Scientist: The target is a bacteriocin immunity protein from Pediococcus argentinicus: MTKRAAALLKKMDNVLENEDIRDNERQILEASKKELVKSGNDLREAAQLESILRPYALKQSLSKPMGLFYNDLGSQYGNRRGTFIFPMF

The starting binder is a nanobody, numbered sequentially along its chain: QVQLQESGGGLVQPGGSLRLSCAASGSISSIHSMGWYRQAPGKQREQVATIFNFNLRIYADSVKGRFTISRDNAKNTVYLQMNSLKPEDTAVYYCNAGTLAGYHEAEDSWGQGTQVTVSS

Folding the sequences together gives this model.
Amino acid sequence: MTKRAAALLKKMDNVLENEDIRDNERQILEASKKELVKSGNDLREAAQLESILRPYALKQSLSKPMGLFYNDLGSQYGNRRGTFIFPMF
Amino acid sequence: QVQLQESGGGLVQPGGSLRLSCAASGSISSIHSMGWYRQAPGKQREQVATIFNFNLRIYADSVKGRFTISRDNAKNTVYLQMNSLKPEDTAVYYCNAGTLAGYHEAEDSWGQGTQVTVSS
């Protein structure tokens, strides 16, 4: 696992320890963490996670800790992901 | 735009099962998530289950272990299998699709709703 991927994992763990995140946010983050540990591909996993969280952010429905995490995710990975399209179908 | 067509609701006894279906049509390539919300009389609409791309699934605490969300990509359809139904599950169930109209624009599409009644 690269240093960048390990740093993302640590940030995810810190957010997961916060009691103020919502249950749906916890479920999303735990699944993303599991995939990051399995794949080690932080570019793909960050893009995936950002796409899942963006609709919540746009509706102002993220908890404060998840909102901060989402903004940091965009700052760290926004210019590195290129154009990812993750349609359900 | 995305159109959603629900089916599968009805009247069932406590402990029974129902399977809801939601077929998506239109601009389906813009859908990033689909799921089910429900609204009982006098209550706010609440999230029940959501499935995202990559088969990530989330559930309300009240339905974990009893409800299962799944999808059939060939039919652009999402299913909600509802087992061990309780009177408290009585509500109108709405299919929802989350879409991205652009990088900075998220929209929801809603089905018409299907009634689920759990009663003796």
């Amino acid at each position: 696992m690269t240093k960048r991927a390990a740093a993302l994992l640590k940030k995810m763990d810190n957010v997961l320890e916060n009691e103020d995140i919502r249950d749906n946010e916890r479920q999303i983050l735990e699944a993303s963490k599991k995939e990051l540990v399995k794949s080690g591909n932080d570019l793909r996993e960050a893009a995936q996670l950002e796409s899942i969280l963006r609709p919540y952010a746009l509706k102002q429905s993220l908890s404060k800790p998840m909102g901060l995490f989402y903004n940091d995710l965009g700052s760290q990975y926004g210019n590195r992901r290129g154009t990812f399209i993750f349609p359900m179908f | 735009q995305v159109q959603l067509q629900e089916s599968g609701g009805g009247l069932v006894q406590p402990g029974g099962s129902l399977r809801l279906s939601c077929a998506a049509s239109g601009s389906i390539s813009s859908i990033h998530s689909m799921g089910w919300y429900r609204q009982a009389p006098g209550k706010q609409r609440e999230q029940v289950a959501t499935i995202f791309n990559f088969n990530l699934r989330i559930y309300a605490d009240s339905v974990k272990g009893r409800f299962t969300i799944s999808r059939d990509n060939a039919k652009n359809t999402v299913y909600l299998q509802m087992n061990s139904l309780k009177p408290e599950d009585t509500a109108v169930y709405y299919c929802n699709a989350g879409t991205l109209a652009g990088y900075h624009e998220a929209e929801d599409s809603w089905g018409q709703g299907t009634q689920v009644t759990v009663s003796s």

Where do they meet?

Colleague: The binder's CDR2 lies against target helices around Gln27, Gln48 and Ile52, while CDR3 reaches target Pro55 and Lys59. CDR1 and nearby framework residues cover Met88 and Phe89 in the target's tail. All structures and binding outcomes here come from computation, not experiment.

Scientist: Is binding impaired by changing serine 30 to glycine, glycine 98 to valine and tyrosine 103 to arginine?

Colleague: No, it's predicted to be enhanced, and this mutant becomes the working design. In CDR3, Val98 reaches target Pro55, which glycine did not. Arg103 gives up tyrosine's hydrogen bond to target Glu50, and CDR1 position 30 has no lasting contact either way. Binder His32 also gains hydrogen bonding to target Ser51. Covering the nonpolar proline may help, but no substitution can be credited alone.

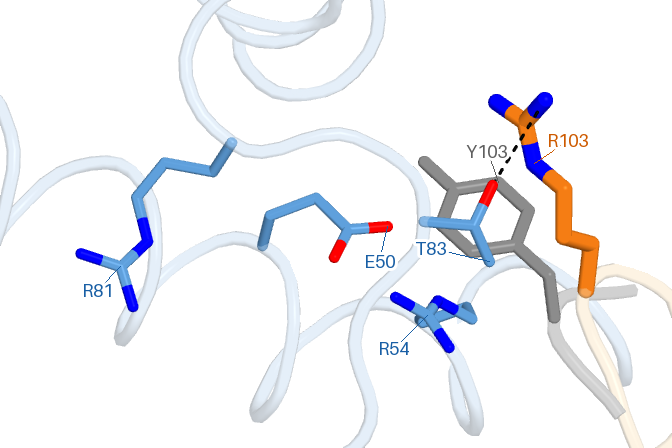
Tyrosine 103 to arginine, with the old side chain gray, the new one orange, and target Glu50, Arg54, Arg81 and Thr83 blue. The close-ups each come from a single predicted structure, whose polar contacts are dashed; the discussion ignores those that don't recur across predictions.

Scientist: Is binding lower or higher after changing asparagine 53 to phenylalanine in CDR2?

Colleague: Neither; the prediction is essentially the same, so Asn53 stays. The ring adds packing against target Gln48 and Ile52 but sacrifices a hydrogen bond to the backbone of target Phe86. Those effects may cancel.

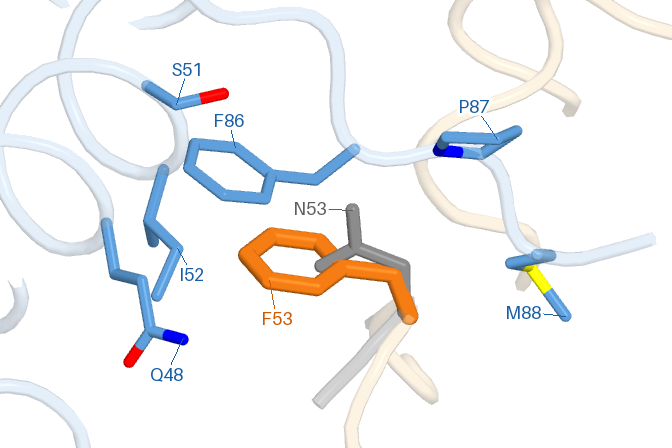
Asparagine 53 to phenylalanine, with target Gln48, Ile52, Phe86 and Met88.

Scientist: Would methionine 34 to tryptophan in CDR1 likely compromise the binder's hold?

Colleague: Yes, the predicted hold weakens, so Met34 stays. Methionine nestles against target Met88 and Phe89, whereas tryptophan finds no stable contact. The binder shifts, and its Ile31 loses those same residues. The rigid ring is probably too bulky for a space that suits a flexible chain.

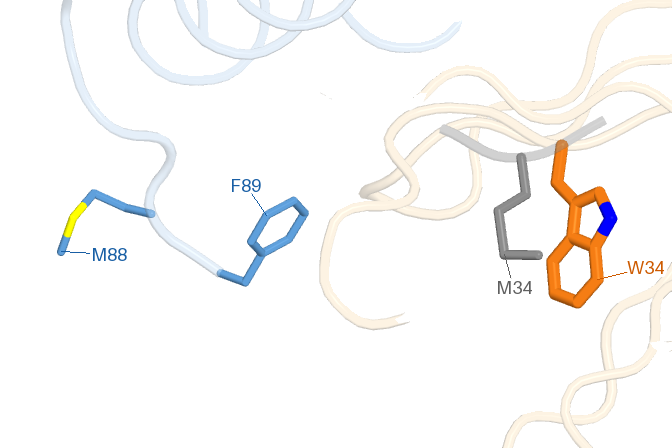
Methionine 34 to tryptophan, with target Met88 and Phe89.

Scientist: Is it harmful or helpful to combine arginine 57 to tryptophan, arginine 103 to valine and aspartate 108 to glutamine?

Colleague: Very harmful, the prediction suggests, and the mutant is dropped. Beforehand, both arginines only graze the target, while Asp108 in CDR3 forms a salt bridge with target Lys59. Removing that charge could matter, but the mutant cannot be placed reliably on the target, so the cause stays open.

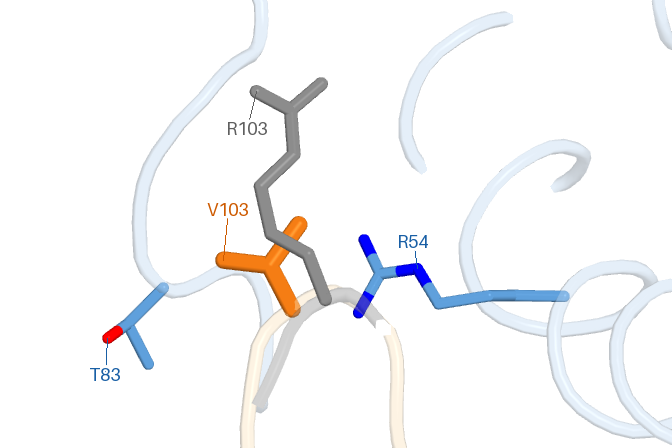
Arginine 103 to valine, with target Arg54 and Thr83.

Scientist: Does phenylalanine 54 to asparagine in CDR2 compromise recognition of the target?

Colleague: No, predicted recognition improves, and Asn54 joins the working design. The ring's packing against target Gln48, Ile52 and Phe86 gives way to a hydrogen bond with that glutamine. A small amide partner seems to suit this spot better than broad nonpolar contact.

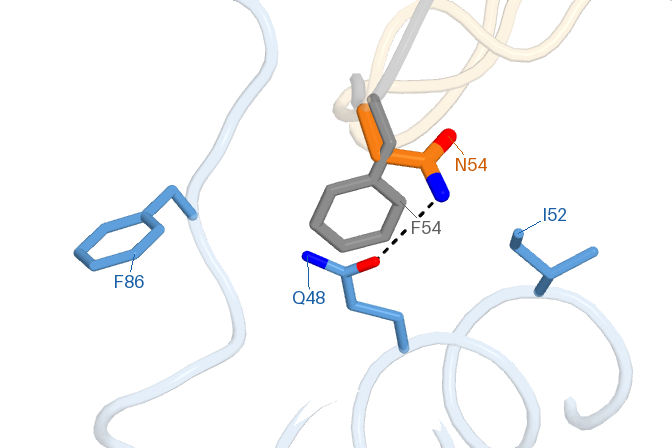
Phenylalanine 54 to asparagine, with target Gln48, Ile52 and Phe86.

Scientist: Gain, loss or no change from asparagine 53 to phenylalanine on this new background?

Colleague: A predicted gain, and Phe53 is carried forward. It again gives up the backbone hydrogen bond, now settling among target Gln48, Ser51, Ile52, Phe86 and Met88, while binder His32 gains contact with target Pro55. The same substitution is neutral beside binder Phe54, so the adjacent rings may have been competing for one patch.

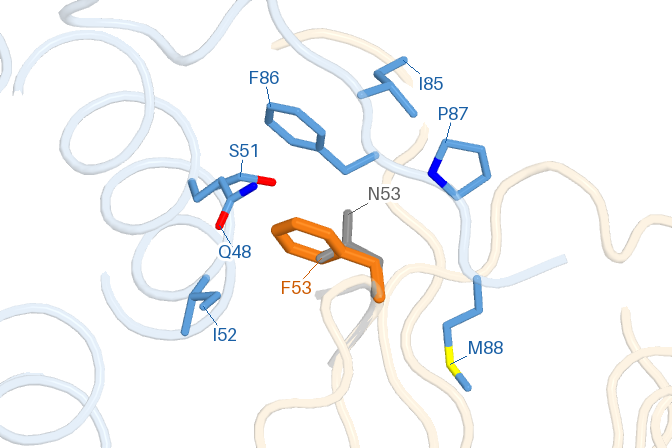
Asparagine 53 to phenylalanine, with target Gln48, Ser51, Ile52, Phe86 and Met88.

Scientist: Is binding impaired by tyrosine 59 to isoleucine in CDR2?

Colleague: No, it's predicted to be preserved, and Tyr59 stays. Either residue hydrogen-bonds to target Gln27 through its own backbone, which probably explains why the side chain matters little.

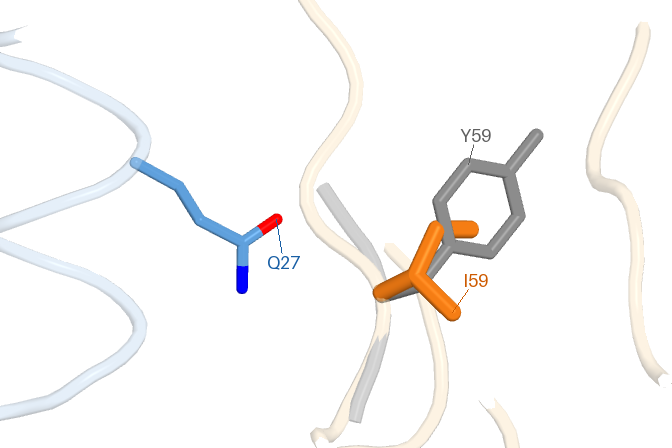
Tyrosine 59 to isoleucine, with target Gln27.

Scientist: Is binding lower or higher after leucine 56 to lysine in CDR2?

Colleague: Lower, as modelled, so Leu56 stays. Leucine rests on target Ile28 and Ala31. Lysine keeps the alanine but trades target Ile28 for Ile52, and binder Phe53 and Asn54 both lose target Gln48. Despite added CDR3 contacts, a charge on this nonpolar patch appears to unsettle CDR2.

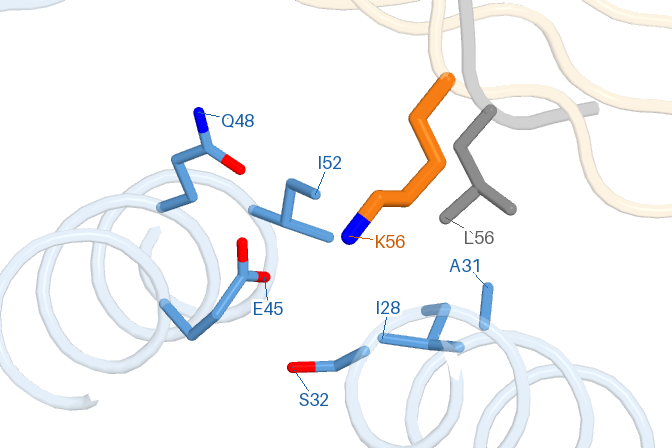
Leucine 56 to lysine, with target Ile28, Ala31, Gln48 and Ile52.

Scientist: Would isoleucine 28 to methionine, isoleucine 31 to glycine and asparagine 54 to serine likely compromise the hold?

Colleague: Yes, severely in the prediction, and none is kept. In CDR1, position 28 loses target Phe89, and position 31 loses both its packing on the tail and its backbone hydrogen bond to target Met88. The binder sits differently, with Ser54 bonding to target Glu35 instead of Gln48. Releasing the tail may contribute, though the substitutions cannot be separated.

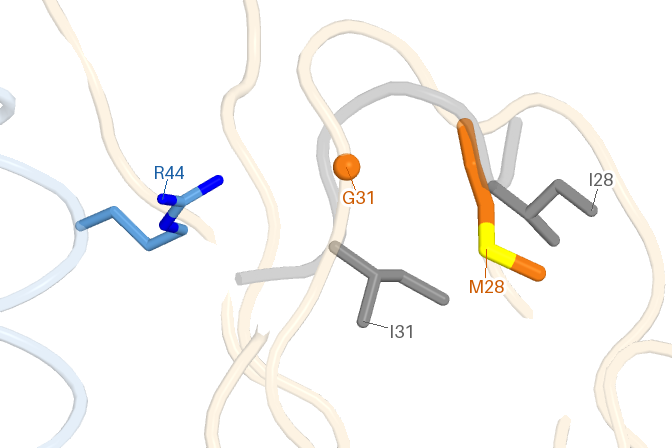
Isoleucine 31 to glycine and isoleucine 28 to methionine, with target Arg44 and the old binder overlaid on the new pose.

Scientist: Is glutamate 105 to serine in CDR3 harmful or helpful?

Colleague: Neither, by the prediction, so Glu105 stays. Both side chains merely brush target Leu58, suggesting little is at stake. Binder Arg103 comes near the similarly charged target Arg81 without evident cost.

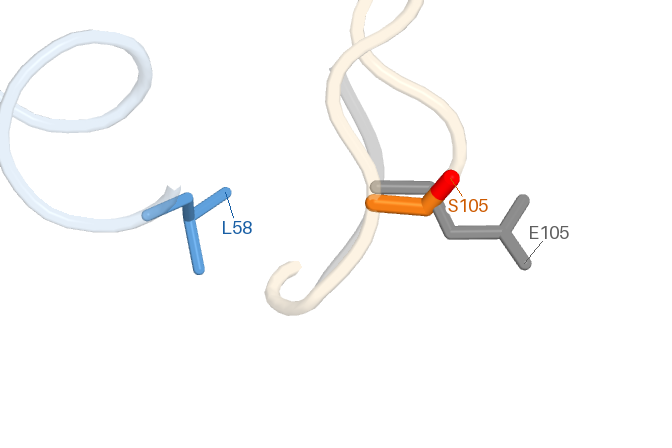
Glutamate 105 to serine, with target Leu58.

Scientist: Do phenylalanine 52 to tyrosine, alanine 106 to tyrosine and aspartate 108 to glutamate compromise recognition?

Colleague: No, computed recognition is about the same, and the working design stands. In CDR2, Tyr52 keeps target Ile52, reaches target Ile28 and hydrogen-bonds to target Tyr56. In CDR3, Tyr106 spreads beyond target Pro55 and bonds to target Arg54, while Glu108 preserves the salt bridge. Binder Ile28, Met34 and Phe53 each lose some packing, perhaps offsetting the additions.

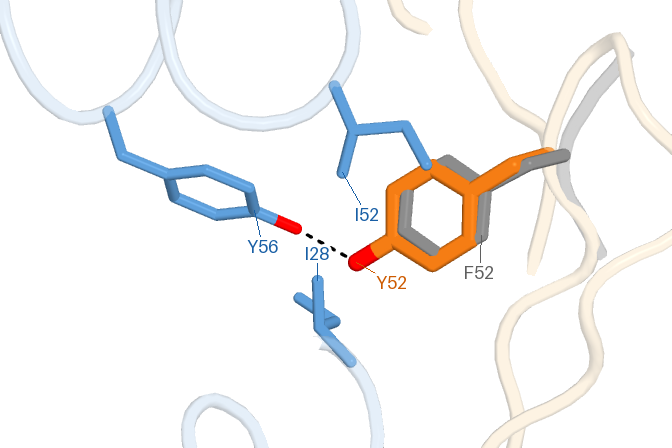
Phenylalanine 52 to tyrosine, with target Ile28, Ile52 and Tyr56.

Scientist: Gain, loss or no change from serine 29 to threonine in CDR1?

Colleague: No predicted change, so Ser29 stays. Either residue only skims target Pro87, and the extra methyl group seems to have nothing to fill.

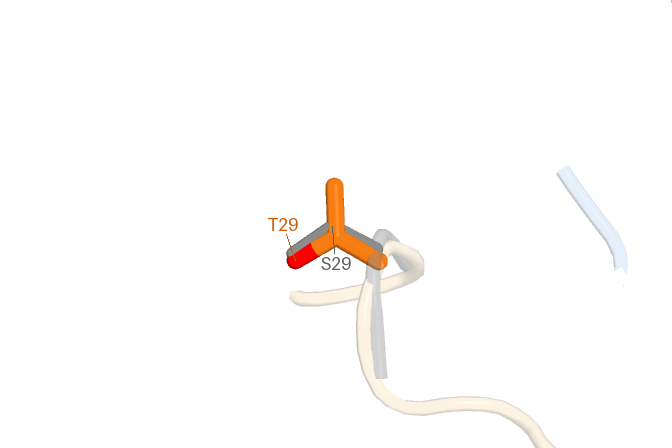
Serine 29 to threonine, with no target residue near enough to draw.

Scientist: Is binding impaired by serine 29 to leucine, phenylalanine 52 to glutamate and glutamate 105 to serine?

Colleague: No, it's expected to be preserved, though none is adopted. Positions 29 and 105 remain peripheral, and Glu52 still lies against target Ile52, so a ring seems dispensable there. New hydrogen bonds from framework Gln47 and Asn73 may balance packing lost by binder His32, Phe53 and Ile58.

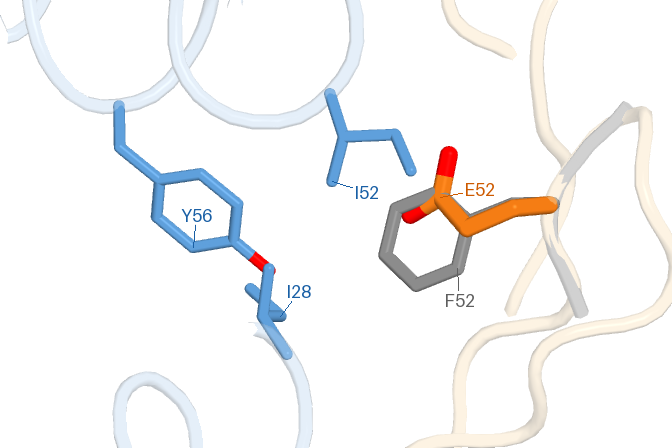
Phenylalanine 52 to glutamate, with target Ile28, Ile52 and Tyr56.

Scientist: Is binding lower or higher after isoleucine 28 to valine, serine 29 to glycine and isoleucine 31 to arginine, all in CDR1?

Colleague: Neither; it's modelled as essentially the same, and the working design stands. Val28 and Gly29 make no lasting contact. Arg31 keeps target Phe89 but loses target Met88, and binder Met34 loses both. The contacts don't explain why so much loss is tolerated.

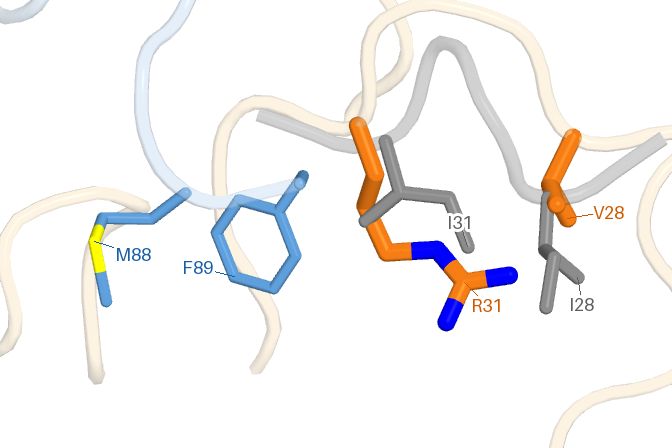
Isoleucine 31 to arginine and isoleucine 28 to valine, with target Met88 and Phe89.

Scientist: Would asparagine 54 to phenylalanine, tyrosine 59 to phenylalanine and glycine 102 to isoleucine likely compromise the hold?

Colleague: Yes, the predicted hold is far weaker, and the mutant is dropped. Phe54 replaces the hydrogen bond to target Gln48 with packing, Phe59 keeps its backbone bond, and Ile102 in CDR3 loses glycine's faint contact with target Arg54. The salt bridge from binder Lys64 to target Asp23 also disappears. Restoring adjacent rings at 53 and 54 plausibly hurts, but may not account for the whole loss.

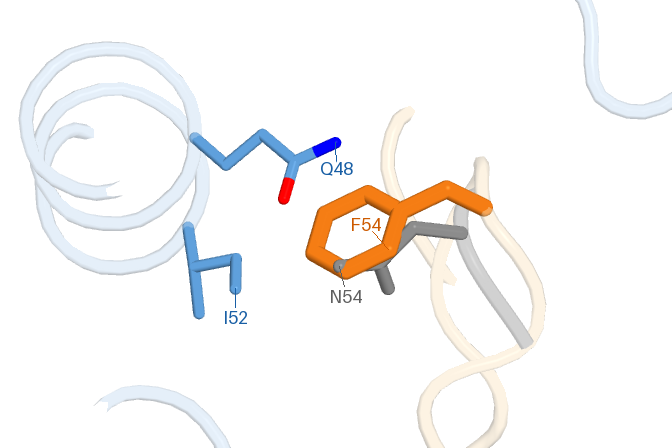
Asparagine 54 to phenylalanine, with target Gln48 and Ile52.

Scientist: Is alanine 106 to phenylalanine in CDR3 harmful or helpful?

Colleague: Neither, as computed, so Ala106 stays. The ring extends from target Pro55 to Arg54 and Leu58, but binder Leu100 loses that proline and binder Ile28 loses target Phe89. Extra bulk seems merely to redistribute contact.

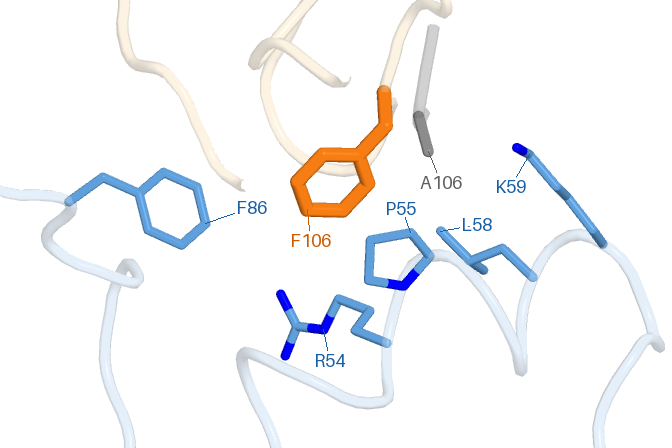
Alanine 106 to phenylalanine, with target Arg54, Pro55, Leu58, Lys59 and Phe86.

Scientist: Which design comes out best overall?

Colleague: The working design carrying Gly30, Phe53, Asn54, Val98 and Arg103. It is predicted to bind far better than the start, with a confidently modelled interface. Its sequence is: QVQLQESGGGLVQPGGSLRLSCAASGSISGIHSMGWYRQAPGKQREQVATIFFNNLRIYADSVKGRFTISRDNAKNTVYLQMNSLKPEDTAVYYCNAVTLAGRHEAEDSWGQGTQVTVSS

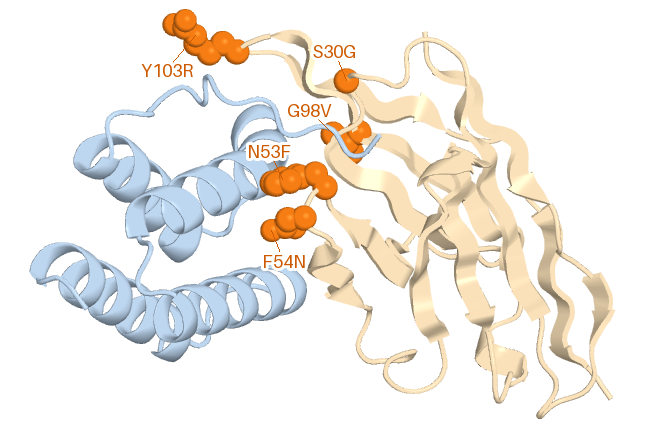
The final complex, with the target pale blue, the binder pale orange and side chains that differ from the start as orange spheres.

Scientist: What does this target want from a binder?

Colleague: The predictions favor an aromatic ring at binder position 53, among target Ile52, Phe86 and Met88, paired with a small amide at 54 that bonds to target Gln48. They favor nonpolar leucine at 56 against target Ile28 and Ala31, and flexible methionine at 34 against the tail. Valine at 98 over target Pro55, a sizeable side chain at 31 against target Phe89 and an acid at 108 facing target Lys59 also look useful, though that evidence comes from combined substitutions.

They disfavor tryptophan at 34, lysine at 56 and phenylalanine at 54. Binder positions 29, 52, 59, 105 and 106 tolerate change without predicted gain, even where a larger side chain touches more of the target.